User: The target is heme oxygenase from Martelella.

Target sequence: MELLAELRNNTSDLHQRLDRAVSRTPFASPEGYQRFLLMHARVLPQVERWLSAQPLYATLPGDRLRTAALARDLEALALSMPAGACVAGNSSSVAGLAYVLEGSRLGARYLLGQLAKAGAPYPVAFLRYGEGEDHWTSFRAWLAAQPANQSAVATAVTSARALFDAYLEAVCHLEGAQAQ

Starting binder: SSARERFERKYERVVELYRRYRGKLTEEEREVFEQMMDIFEEALSNEDYDDEDFLMYEDFLRYPGEKVEEILRRVR

A model of the two together, with the target as the first chain:
Amino acid sequence: MELLAELRNNTSDLHQRLDRAVSRTPFASPEGYQRFLLMHARVLPQVERWLSAQPLYATLPGDRLRTAALARDLEALALSMPAGACVAGNSSSVAGLAYVLEGSRLGARYLLGQLAKAGAPYPVAFLRYGEGEDHWTSFRAWLAAQPANQSAVATAVTSARALFDAYLEAVCHLEGAQAQ
Amino acid sequence: SSARERFERKYERVVELYRRYRGKLTEEEREVFEQMMDIFEEALSNEDYDDEDFLMYEDFLRYPGEKVEEILRRVR
């Protein structure tokens, strides 16, 4: 698990910053949940389109693309899919970008629990996507088979950090829409 | 795994602190503890998780953990 450990160790600072930024508004409030979905909507679709075109990504087992589920949730909230960031490109690492997206699946049951406690009928196709599938465990196995030389690690970390930065920028863009 | 055992001990400690101080907490403060316990319980419910999985979940705990520490400084 050398590549996984390197990715986690070298992105933990950005993950913590993102968690703090997202937590400024209660997650299970209408504003908080809409910001969560819109944050993903500004970033995830372009990255998933890029990943789905990569031969290496096709070797990762399972159906993993959440853009359609996200679009359904936005439609249920009467929100449009926003114009997205362009994060993934020719210099990007499939492993680095996939790490961030697959890691975002962790904690979905916790987040669903927060929404249920609030008692409002939130659309949850995105958070429930792949429920019952073992996406994280199969991703770890796939990642362990990837090159873990110094150059591959550096490229993966750079791509993962760029994706976290894009999420941070998306949250900052959305802050002007706070309720209260 | 050693990360699982460490994670379980942290969970048990949070549960004990909640039981001990719950009566001194506001509803908002109780929600912070309950959110933290939900994260622990989600991770621990996965029998196939190894050390790296629990290290990933520790990142989810940092922010609510900071809030719990602040609360405990007030009530102790």

All structures and changes in binding here come from prediction, not measurement.

The first variant is I39->V/R62->W. Binder I39 rests against the target's Y110, and R62 against its Q16. What is predicted for binding?

Reply: Decline. V39 keeps Y110 and W62 reaches the target's Q16 and R20, but binder E66 loses its salt bridge to R20. The bulky ring may crowd that pair, though neither edit is isolated. The starting design remains the reference.

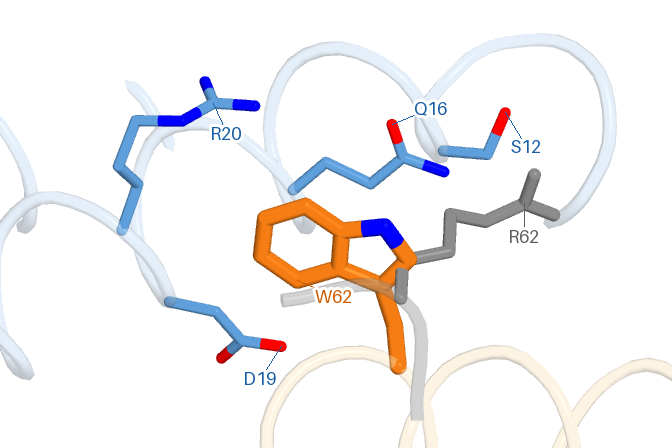
R62->W near target Q16 and R20, with the old side chain gray, the new one orange and target residues blue. These views use one predicted model apiece and draw its polar contacts as dashes; some don't hold up in repeat predictions, and the text doesn't count them.

User: R62->K/E66->K changes that same Q16 contact and the residue paired with the target's R20. How does it stack up against the reference?

Reply: Roughly level in predicted binding, so the reference stays. K62 still meets Q16, while K66 has no lasting partner. That salt bridge seems dispensable, so its loss alone hardly explains the previous decline.

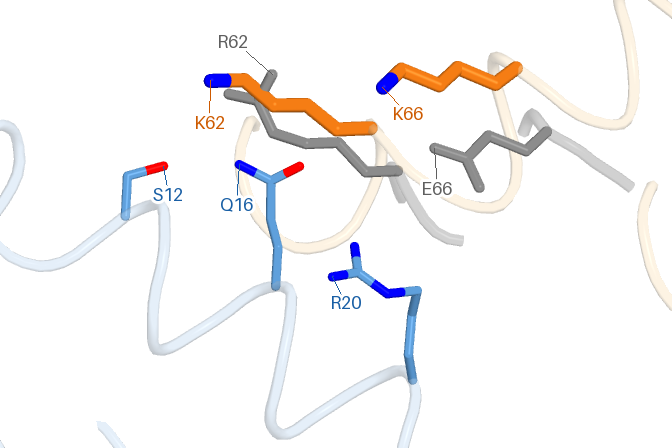
R62->K/E66->K near target Q16 and R20.

User: In I39->P/E52->R, binder I39 touches the target's Y110, while E52 touches its L4 and pairs with its R8. Improvement or regression?

Reply: A large predicted regression, with no reliable placement of the binder. Proline probably disrupts the second helix, and arginine would repel R8; either could be responsible.

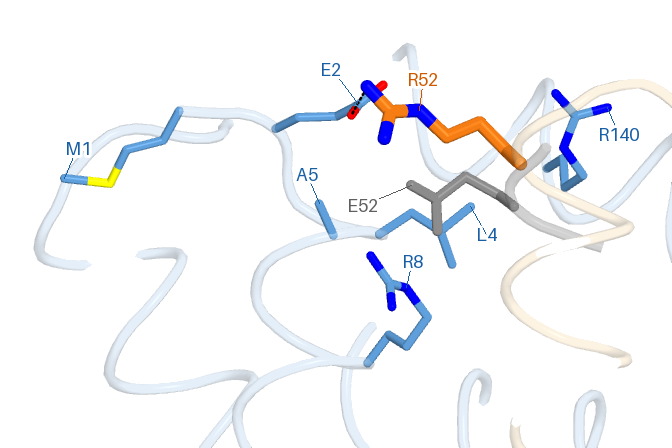
E52->R near target L4, R8 and R140.

User: Could E42->D/D53->Q tighten the hold? Binder E42 touches the target's R109 and hydrogen-bonds to its G107 backbone; D53 hydrogen-bonds to its W136 and pairs with its R140.

Reply: No, the modelled hold is looser. D42 trades G107 for a salt bridge to R109, while Q53 merely leans on W136. Losing both polar links at 53 is a plausible cause.

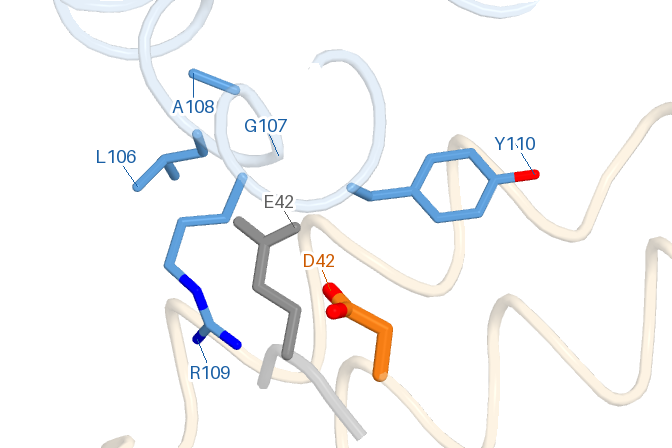
E42->D near target G107, R109 and Y110.

User: D48->K changes a binder loop residue with no lasting target contact. What is the predicted effect?

Reply: Improvement. K48 only grazes the target's D134, but replacing a negative charge with a positive one near that acid probably eases repulsion. This variant becomes the reference.

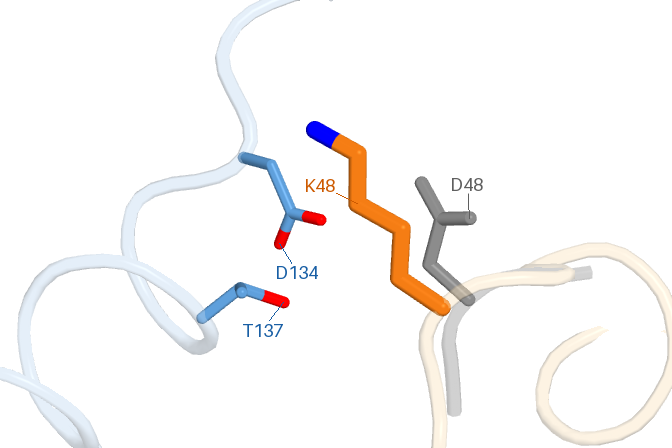
D48->K near target D134 and T137.

User: In the reference, binder E34 pairs with the target's K117, and N46 hydrogen-bonds to its D134. Where does E34->K/N46->W stand?

Reply: Far behind in predicted binding. K34 finds no steady partner, and W46 just brushes the target's R109, E133 and D134. Both polar links vanish, and their shares of the damage cannot be separated.

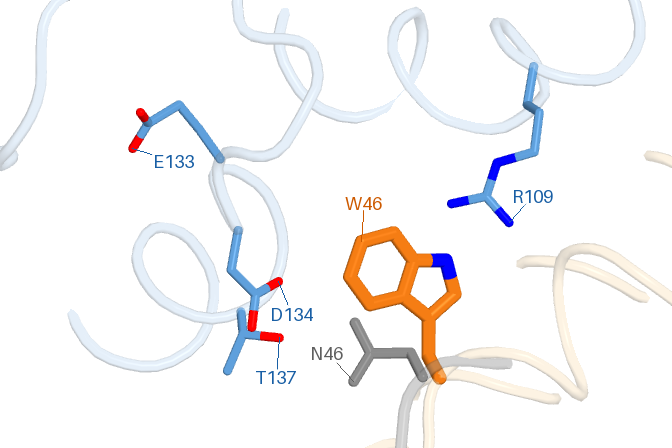
N46->W near target R109, E133 and D134.

User: Is I39->V/E52->K/Y57->H an improvement or a regression? Binder I39 meets the target's Y110, E52 its R8 and R140, and Y57 its L106.

Reply: A severe predicted regression, leaving no trustworthy bound structure. A positive charge again replaces E52 beside target arginines, making repulsion the leading suspect, though the other edits may contribute.

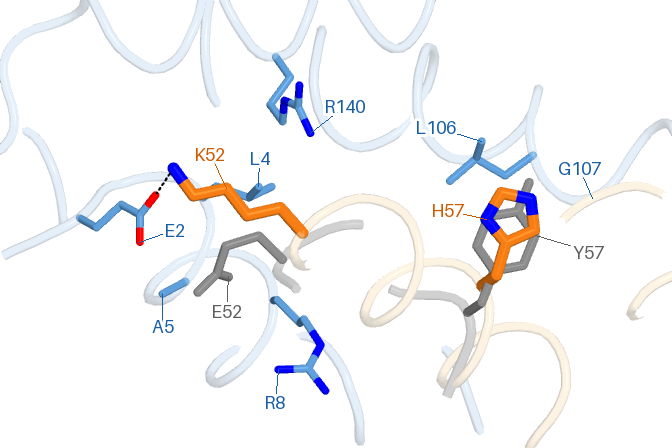
E52->K/Y57->H near target R8, L106 and R140.

User: Binder D50 pairs with the target's R140, and Y63 lies against its R20 and S23. Could D50->E/Y63->L give a tighter hold?

Reply: Yes, a tighter predicted hold, and this becomes the reference. E50 keeps the salt bridge, while L63 settles against the target's D19 and R20. The longer acid or the smaller hydrophobic side chain may fit better.

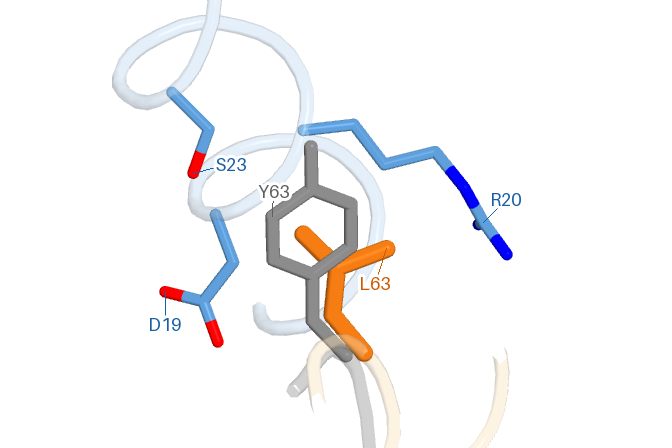
Y63->L near target D19, R20 and S23.

User: I39->L changes only the binder residue against the target's Y110. What is the predicted change?

Reply: None. L39 also rests on Y110, suggesting that this ring accepts different aliphatic partners. The reference keeps isoleucine.

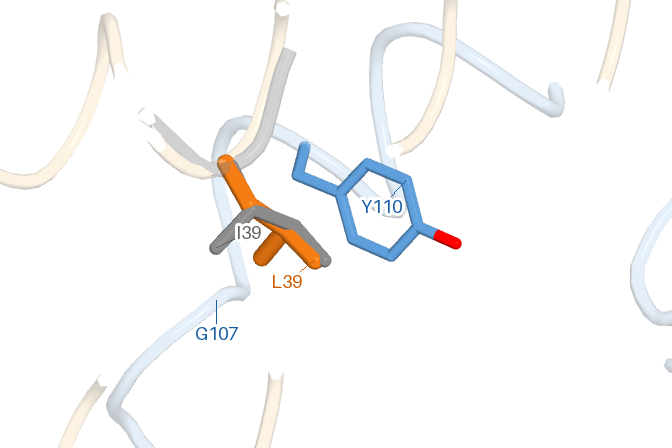
I39->L near target G107 and Y110.

User: How does M36->V/I39->V/F60->I compare? Binder M36 has no lasting target contact, I39 meets the target's Y110, and F60 its H15 and L106.

Reply: Ahead in predicted binding, so all three edits enter the reference. V36 stays off the target, V39 keeps Y110, and I60 keeps only L106. Binder E31 and Q35 now reach the target's K117, while E42 leaves its G107. Smaller side chains may let the helices reseat, and V39 looks tolerable despite its earlier appearances.

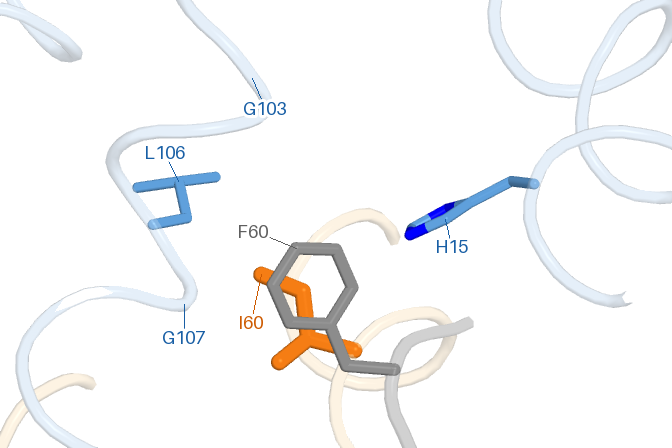
F60->I near target H15 and L106.

User: Binder L55 touches the target's R8, and M56 nestles among its R8, Y99, L106 and W136. Is L55->V/M56->L an improvement or a regression?

Reply: A large predicted regression. V55 still touches R8, but L56 no longer reaches Y99. Methionine's long, flexible chain probably fills this pocket better, though valine's weaker helix preference could also matter.

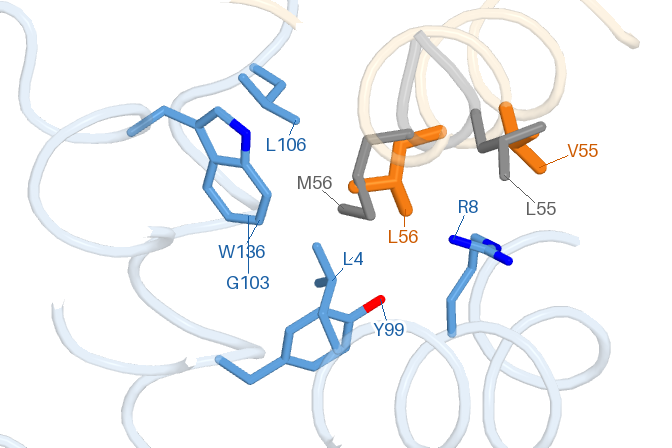
L55->V/M56->L near target R8, Y99, L106 and W136.

User: Could E42->D alone tighten the hold? Binder E42 now just leans on the target's R109.

Reply: No, the computed hold stays similar, and E42 remains. D42 adds a salt bridge to R109, so either acid seems suitable. That points toward D53->Q in the earlier pairing, although the reference has since changed.

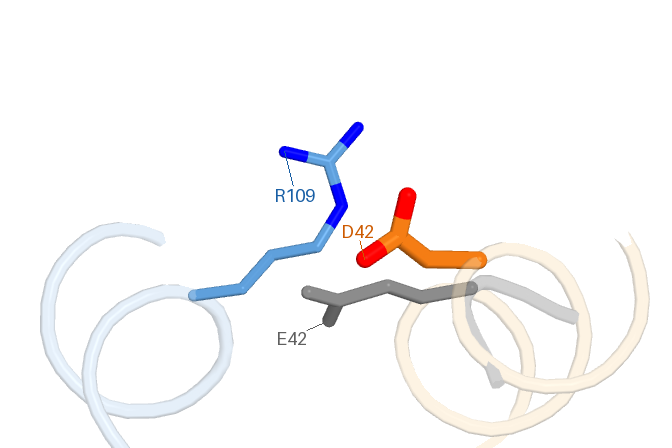
E42->D beside target R109.

User: In D53->Q/L55->W, binder D53 bonds to the target's W136 and R140, and L55 touches its R8. What is predicted?

Reply: Decline, and a steep one, with no dependable binding position. Removing the charge at 53 again accompanies a loss, and tryptophan may add crowding near R8.

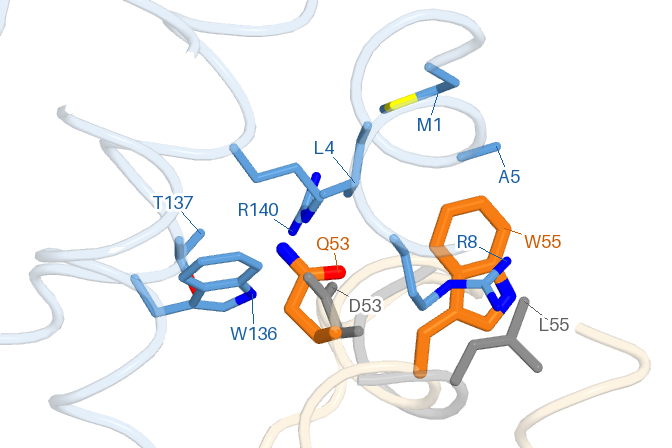
D53->Q/L55->W laid onto the earlier design's pose, near target R8, W136 and R140.

User: Binder D59 only skims the target's R8, S12 and H15. How does D59->S stack up?

Reply: Behind in predicted binding. S59 gains a hydrogen bond to H15, but binder Y49 loses the target's W136. The acid's attraction to R8 may matter more than its light contact suggests.

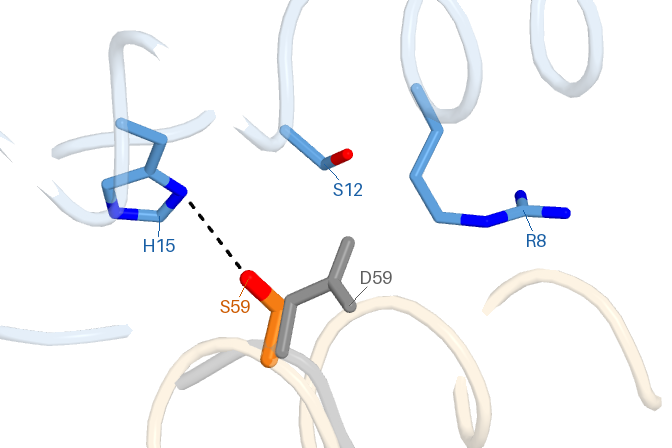
D59->S near target R8, S12 and H15.

User: Binder Q35 touches the target's Y110 and K117, while loop residue E47 has no steady partner. Is Q35->N/E47->P an improvement or a regression?

Reply: A predicted improvement, and the new reference. N35 sits against the target's Y110 and G113, and binder V39 gains its R109. P47 stays off the target but may stiffen the loop; either edit could account for the gain.

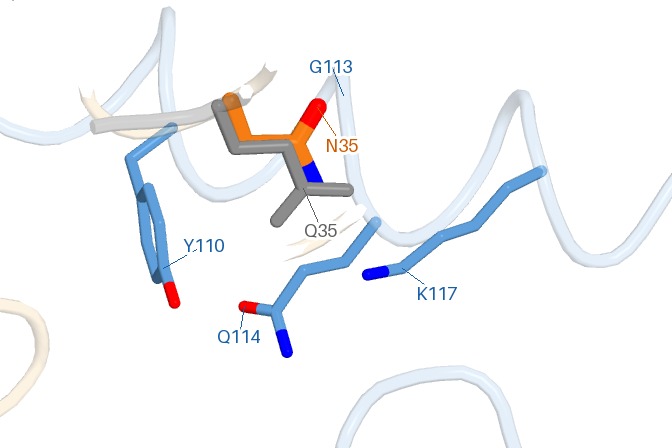
Q35->N near target Y110, G113 and K117.

User: Could L25->M/V32->L/L55->K strengthen the grip? Binder L25 has no lasting target contact, V32 grazes the target's Y110, and L55 touches its R8.

Reply: No, the predicted grip is similar, so the reference stands. M25 stays away, L32 meets Y110 more fully, and K55 lies along R8 despite their like charges. Position 55 may tolerate lysine, or a gain at 32 may mask its cost.

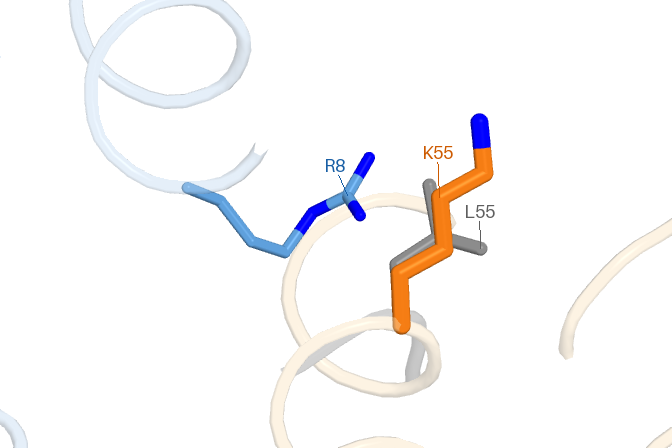
L55->K beside target R8.

User: In D38->Q/E42->R/M56->I, binder D38 brushes the target's R109, E42 pairs with it, and M56 fills the pocket by its Y99. What is the prediction?

Reply: Decline. Q38 loses contact, R42 puts a positive charge beside R109, and I56 picks up the target's L4 but misses its Y99 and L106. Repulsion and a poorly filled pocket are both plausible causes.

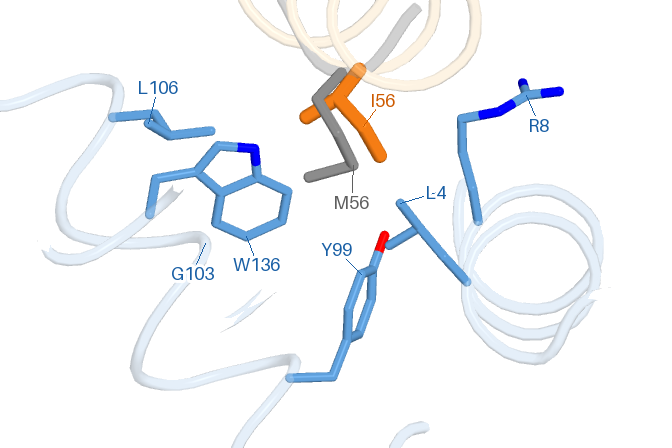
M56->I near target L4, Y99, L106 and W136.

User: How does N46->S/K48->W/Y57->W compare? Binder N46 hydrogen-bonds to the target's D134, K48 touches its T137 and bonds through the backbone to its R140, and Y57 meets its L106.

Reply: Behind in predicted binding. S46 loses D134, W48 keeps the backbone bond but loses T137, and W57 retains L106. Giving up a hydrogen bond and a positive charge near D134 probably hurts.

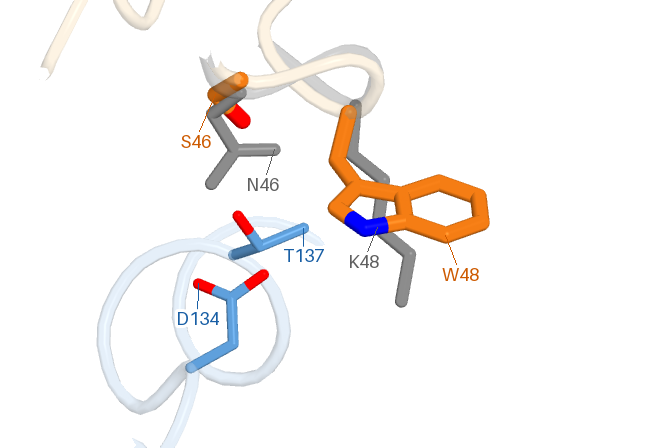
N46->S/K48->W near target D134 and T137.

User: Which design is best overall?

Reply: The one carrying Q35->N/M36->V/I39->V/E47->P/D48->K/D50->E/F60->I/Y63->L. It is predicted to bind far better than the start, with a confidently modelled interface.

Final binder: SSARERFERKYERVVELYRRYRGKLTEEEREVFENVMDVFEEALSNPKYEDEDFLMYEDILRLPGEKVEEILRRVR

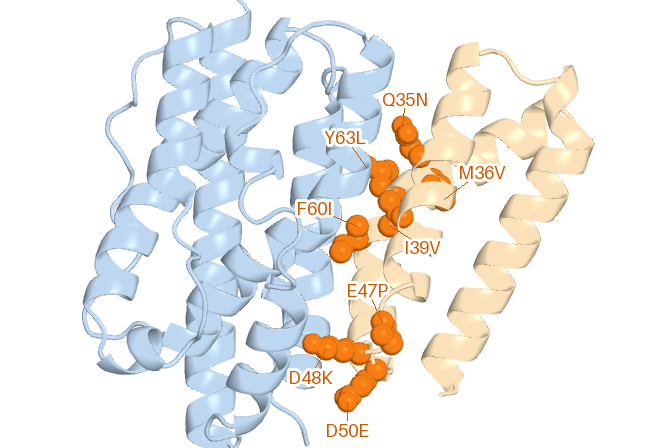
The final complex, with the target pale blue, the binder pale orange and side chains that differ from the start as orange spheres.

User: What does this target want from a binder?

Reply: The predictions favor acids facing the target's arginines: binder E52 and D59 by R8, E50 and D53 by R140, and either acid at 42 by R109. Near the target's D134, they favor a hydrogen-bonding N46 and a positive K48 in the binder's loop.

For packing, they favor binder M56 reaching the target's Y99, L106 and W136, with Y49 also on W136 and Y57 and I60 on L106. The target's Y110 suits N35 and an aliphatic residue at 39, and L63 suits its D19 and R20.

They argue against positive charges at binder positions 42 and 52, neutral residues at 53 or 59, branched replacements for M56, proline at 39, and tryptophan at 46, 48, 55 or 62. Most of these lessons come from combined edits and remain tentative; only the gain from D48->K and the loss from D59->S can be assigned to a single edit.